Q: A phenylalanine sits amid the largely helical site on Msr8512, a Mesorhizobium protein, and the starting design against it is an 89-residue minibinder.

Target: MTDSMLPILRQLHDADGDRARADILLRMPDAVVMTFHPVIDAACHRAGFEAGANFLAVRVSLSLAVRDGKGQPPAELAIVAEQFRIGMAEFSAGAS

Starting binder: MSKEEVKKKYGSLSEFIKYAKDVLDSDPSFKEVLRLLLVAIVFKPMIDDDDDGDEEEEKELKKLLKKILKKLFKFRDKFIEKHKKEKNN

Computed backbone of the complex, before any changes:
């Protein structure tokens, strides 16, 4: 077996349309996002999917934020991340 | 960013608040507004310790955070609005 890219990154690169890209972004494991966010960001920009790049930036920021003494992320950032996740999920599902 | 990095780049809470107000009034990009949020989060615990902090600065930071969140949600709203207008494309 030759070396290959992670399947989910290949799927993002080959995605047909922003709804497919949104679905793939939502399904990405945190480990993949944190390891490969520059590649994911580039893919969003190449496709002109600014909302995807913004979603990614918020998701990366949430993962990097220092948690409090109860293990919770900063409340303001968590709220922003949830609202962007909801918007992305509605977009990927085609809700109108 | 660590507390040390934030203080090196933005100075005091008072200096950061002045800088952030200028950024928010200058038609900021999404990345600029998100950065302001991340920096503000670093400063916020210094106030929440219920210490002898500056009450005026605490009030100003809370106002700044609300303004930052409002701006971020406008970017989200623009995405939703653009999608509705383009649903036949």
């Amino acid at each position: 077996m030759t070396d290959s890219m992670l399947p989910i990154l290949r799927q993002l690169h080959d995605a047909d349309g922003d709804r497919a890209r949104a679905d793939i972004l939502l399904r990405m494991p945190d480990a993949v996002v944190m390891t490969f966010h520059p590649v994911i960001d580039a893919a969003c920009h190449r496709a002109g999917f600014e909302a995807g790049a913004n979603f990614l930036a918020v998701r990366v920021s949430l993962s990097l934020a220092v948690r409090d003494g109860k293990g919770q992320p900063p409340a303001e950032l968590a709220i922003v991340a949830e609202q962007f996740r909801i918007g992305m999920a509605e977009f990927s599902a085609g809700a109108s | 960013m660590s507390k040390e990095e934030v203080k090196k780049k933005y100075g005091s809470l008072s200096e950061f608040i002045k800088y952030a107000k200028d950024v928010l009034d200058s038609d900021p990009s999404f990345k600029e507004v998100l950065r302001l949020l991340l920096v503000a989060i670093v400063f916020k615990p210094m106030i929440d310790d219920d210490d002898d902090g500056d009450e005026e600065e605490e009030k100003e930071l809370k106002k700044l955070l609300k303004k930052i969140l409002k701006k971020l949600f406008k970017f989200r709203d623009k995405f939703i609005e653009k999608h509705k207008k383009e649903k036949n494309n």

How are mutations judged?

A: Each round is compared with the incumbent, the best design so far. The structures, and the binding outcomes drawn from their interfaces, are computed rather than measured. Residues belong to the binder unless marked as the target's.

Q: What does K3R+K70D+F73I do?

A: Predicted binding is unchanged, so the starting design stays. Positions 3 and 70 make no lasting contact either way. On helix 4, Ile73 keeps target Gln83 but loses the phenylalanine's reach to target Val80.

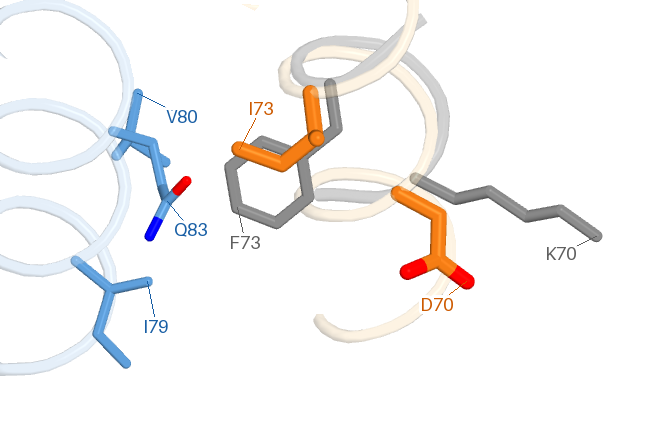
F73I and K70D, with old side chains gray, new ones orange, and target Ile79, Val80 and Gln83 blue. Dashes in these pictures mark polar contacts in a single prediction; the text follows the consensus of the predictions, so the two can differ.

Q: And L34A+L38F+I41T+F73R?

A: The predicted effect is strongly negative. On helix 3, Ala34 loses target Ala57, and positions 38 and 41 both leave target Leu77, although Phe38 reaches target Leu64 and Ala65. Arg73 only grazes target Gln83. Lost hydrophobic packing is the likely cost.

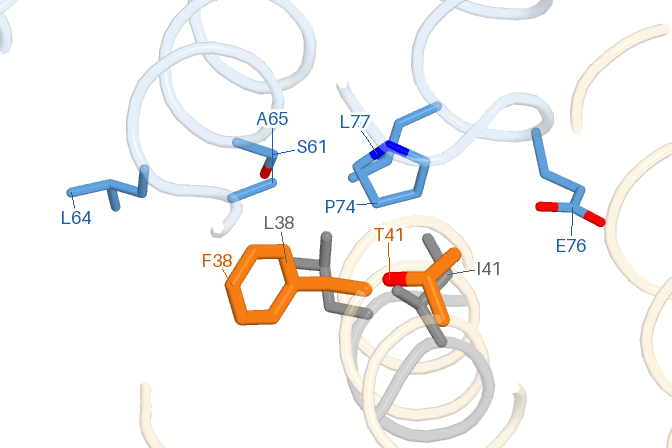
L38F and I41T with target Ser61, Pro74 and Leu77.

Q: What about L38K+L69V+L72M+I80F?

A: This is predicted to improve binding and becomes the incumbent. Where Ile80 has no steady partner, Phe80 lies against target Ala51, Phe84, Gly87, Met88 and Phe91. Val69 adds target Val80 and Met72 adds target Phe84, while Lys38 gives up target Leu77. The new ring on a nonpolar patch plausibly helps, though no mutation is isolated.

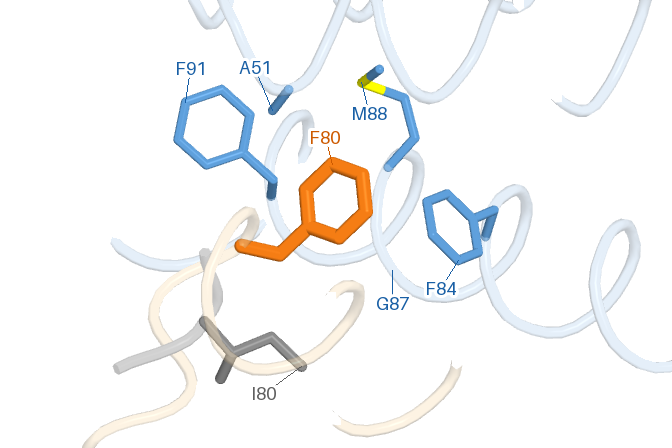
I80F with target Ala51, Phe84, Gly87, Met88 and Phe91.

Q: How does K8E+K38Q+F73I+R76A fare?

A: The predicted effect is neutral. Gln38 gains a hydrogen bond to target Ser61, Ile73 keeps only target Gln83, and position 8 stays unengaged. Ala76 loses arginine's salt bridge to target Glu90 and its hydrogen bond to the target's Gln83 backbone, suggesting both are dispensable.

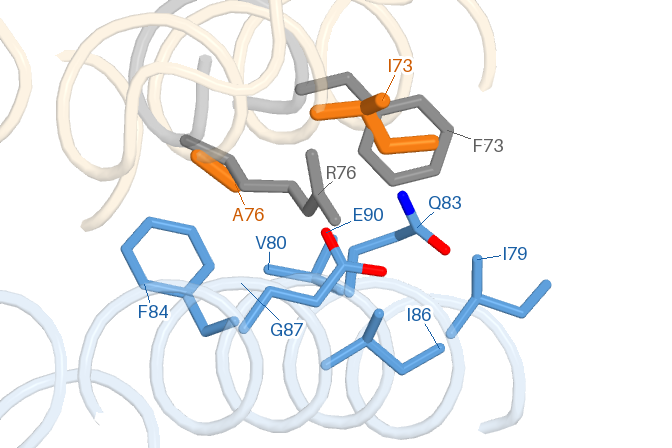
R76A and F73I with target Gln83, Phe84 and Glu90.

Q: And F30L+K38E+I41Y+F80I?

A: It is predicted to impair binding severely. Ile80 abandons the patch Phe80 covers, Leu30 loses target Val58, and Glu38 leaves target Ser61. Tyr41 hydrogen-bonds to target Glu76, but Lys44's salt bridge there disappears. Removing both phenylalanine rings probably contributes.

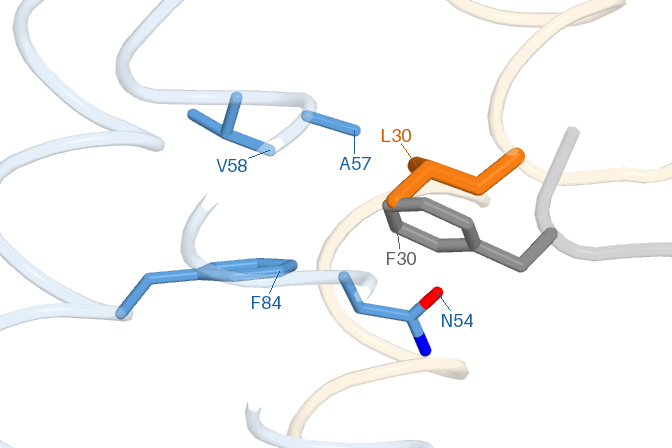
F30L with target Asn54, Val58 and Phe84.

Q: What comes of R35T+P45Q+I68L?

A: The predicted effect is positive, and all three mutations carry forward. Unlike proline, Gln45 can donate a hydrogen bond, and it forms one with the backbone of target Val66, in a loop. That may explain the gain, since positions 35 and 68 remain unengaged and Leu37 loosens from target Leu77.

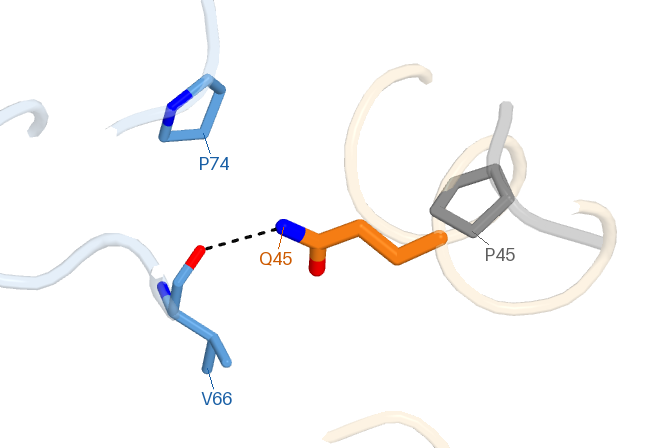
P45Q with target Val66 and Pro74.

Q: How about V42I+R76K+H83S?

A: Predicted binding holds level. Lys76 still packs against target Gln83 and Phe84 and hydrogen-bonds to the former, without bridging to target Glu90. Positions 42 and 83 have no steady partners before or after.

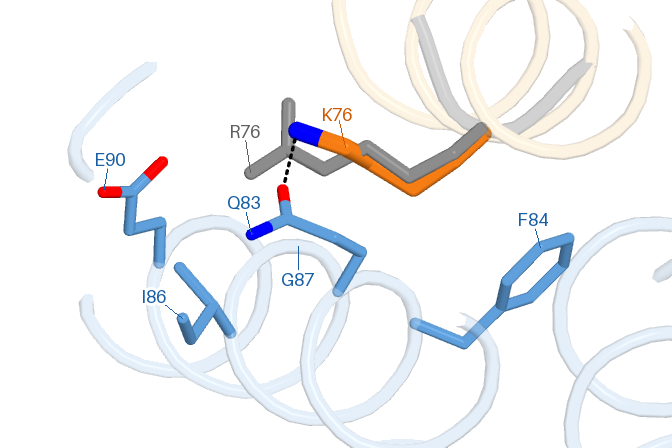
R76K with target Gln83, Phe84 and Glu90.

Q: And A20G+K78M+K84R?

A: No change is predicted. None of the original side chains engages the target, and among the replacements only Arg84 brushes it, at target Arg19.

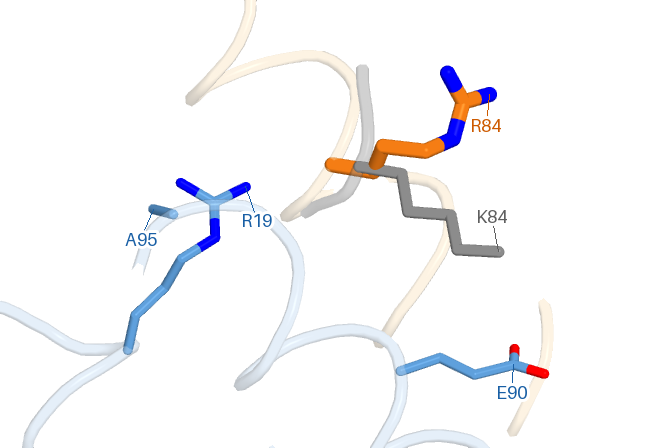
K84R with target Arg19, Glu90 and Ala95.

Q: What does K38T+M72V+H83V do?

A: It is predicted to impair binding. Thr38 trades target Ser61 for Leu77, Val83 gains target Phe91, and Val69 slips off target Val80. Val72 retains methionine's partners, target Val80 and Phe84, so the contacts offer no clear explanation.

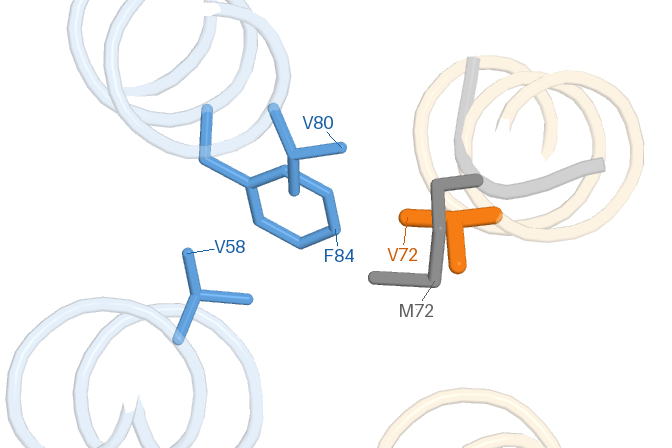
M72V with target Val58, Val80 and Phe84.

Q: And F30V+L34I+K87R?

A: Here the predicted effect is negative. Val30 keeps target Asn54 but loses target Val58 and Phe84, and Phe79 also leaves target Phe84. Ile34 picks up target Val58, while position 87 stays free. As with leucine earlier, a smaller side chain seems unable to replace the ring at 30.

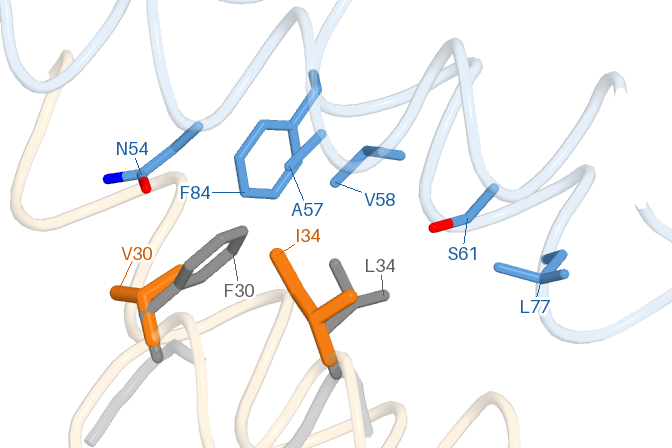
L34I and F30V with target Asn54, Val58 and Phe84.

Q: What about L37S+V69M+F73H+K84A?

A: This round is predicted to impair binding greatly. Ser37 loses leucine's light contacts, His73 lets go of target Ile79 and Val80, and Met72 leaves target Phe84. Met69 keeps valine's partners, and position 84 has none. Polar replacements probably suit this greasy stretch poorly.

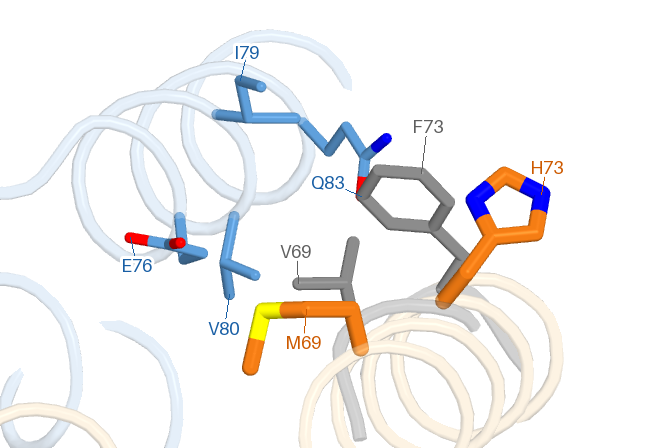
V69M and F73H with target Glu76, Ile79, Val80 and Gln83.

Q: How does L37F+K44G+L65Q compare?

A: Its predicted effect is negative. Phe37 packs more fully against target Glu76, Leu77 and Val80, but target Glu76 loses Lys44's salt bridge and the packing of Leu65 and Val69. The binder also shifts, and Gln45's hydrogen bond breaks. These losses apparently outweigh the added packing.

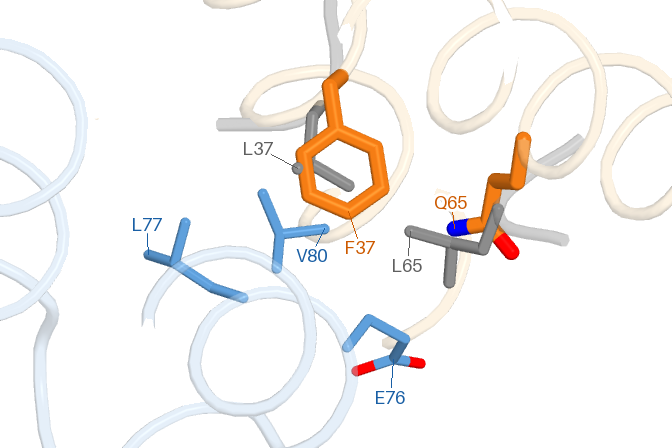
L37F and L65Q with target Glu76, Leu77 and Val80.

Q: And F73I+H83G+K87N?

A: Binding is predicted to stay about the same. Positions 83 and 87 remain out of contact. Ile73 keeps target Gln83 while losing target Ile79 and Val80, so that ring appears optional.

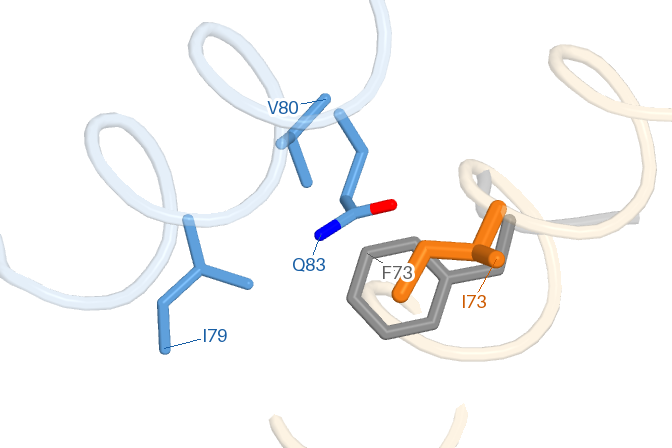
F73I with target Ile79, Val80 and Gln83.

Q: What happens with Q45L+L65H+R76W?

A: A large negative effect is predicted. Leu45 loses the hydrogen bond to target Val66, though His65 gains one to target Glu76. Trp76 leaves target Gln83 and Glu90 for target Ala51, Phe55, Gly87 and Met88, and the binder repositions. The bulky indole may compete for the patch Phe80 occupies.

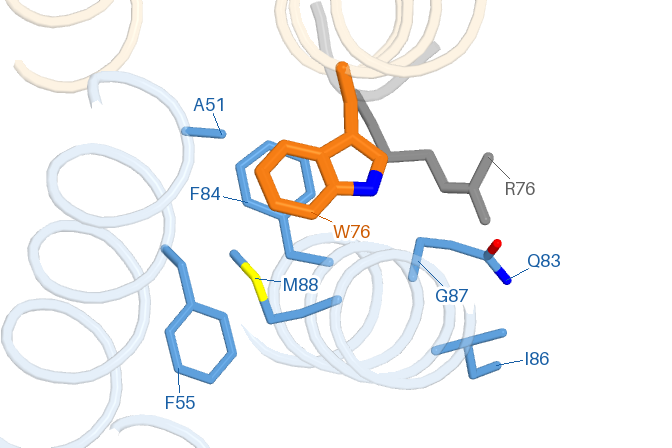
R76W with target Ala51, Phe55, Phe84 and Met88.

Q: And F73I+R76S+K87N?

A: This is level with the incumbent in predicted binding. Ser76 preserves the backbone hydrogen bond to target Gln83 and contact with target Phe84, but no salt bridge. Ile73 again keeps only target Gln83, and position 87 stays unengaged.

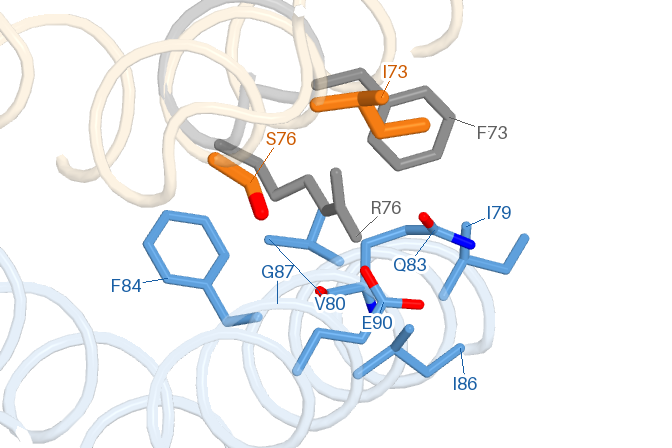
R76S and F73I with target Gln83, Phe84 and Glu90.

Q: What about L34D+F73H+R76K?

A: These mutations are predicted to impair binding. Asp34 only skims target Ala57, where leucine packs. His73 hydrogen-bonds to target Gln83 but loses its nonpolar partners, Lys76 drops arginine's polar contacts, and Met72 leaves target Phe84. Since Lys76 is tolerated in an earlier round, polarity at 34 or 73 is the likelier cause.

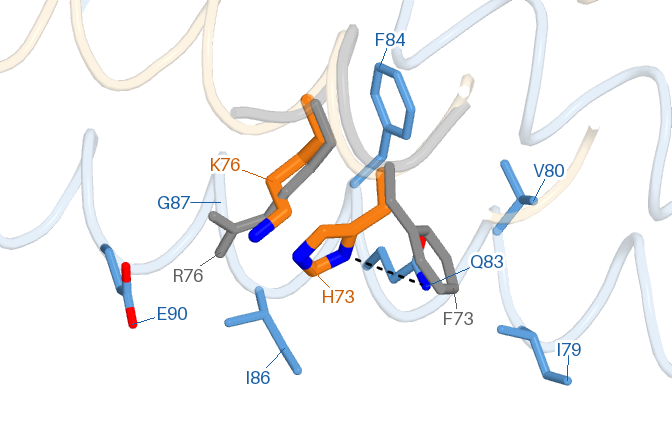
R76K and F73H with target Val80, Gln83 and Glu90.

Q: And V69I+M72H+K84R?

A: The predicted effect is negative. Ile69 keeps target Glu76 and Val80, and position 84 makes no steady contact. His72 retains target Val80 but loses target Phe84, while Phe73 leaves target Val80. Flexible, nonpolar methionine may fit here better than either histidine or the shorter valine.

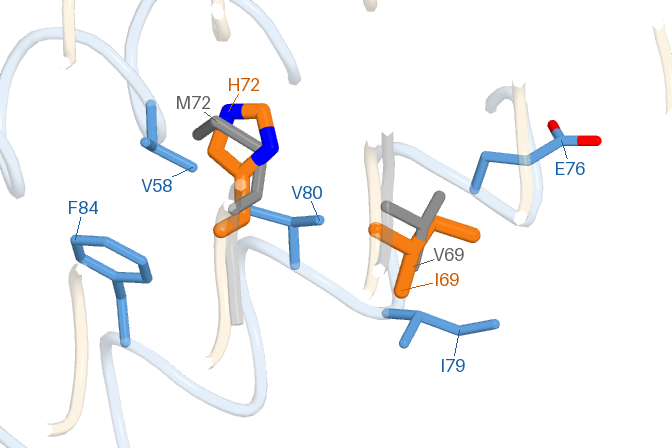
V69I and M72H with target Glu76, Val80 and Phe84.

Q: Which design is best overall?

A: The incumbent carrying L38K+L69V+L72M+I80F and R35T+P45Q+I68L. It is predicted to bind far better than the start, with a confidently modelled interface.

Final binder: MSKEEVKKKYGSLSEFIKYAKDVLDSDPSFKEVLTLLKVAIVFKQMIDDDDDGDEEEEKELKKLLKKLVKKMFKFRDKFFEKHKKEKNN

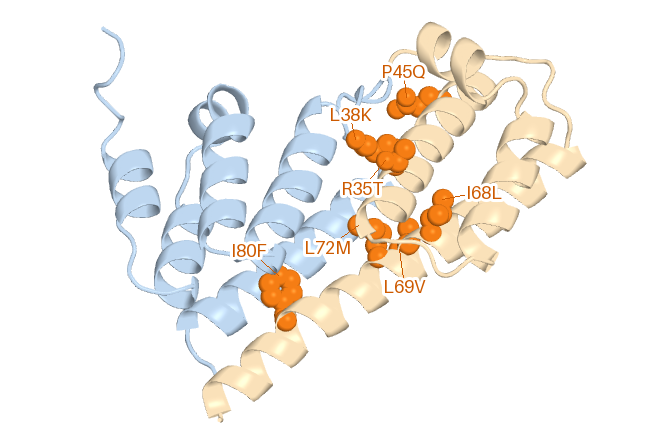
The final complex, with the target pale blue, the binder pale orange and side chains changed from the start as orange spheres.

Q: What does this target want from a binder?

A: The predictions favor hydrophobic packing around target Phe84, with aromatic rings at 30, 79 and 80 and methionine at 72. Leu34, Ile41 and Val69 extend that face over target Ala57, Leu77 and Val80 respectively. The favored polar contacts are Gln45 to the target's Val66 backbone and Lys44 to target Glu76.

Position 73 accepts phenylalanine or isoleucine, and 76 tolerates arginine, lysine, serine or alanine. The predictions disfavor smaller side chains at 30 or 80, polar ones at 34, 37, 72 or 73, and tryptophan at 76. Because the mutations come in groups, each preference remains an inference.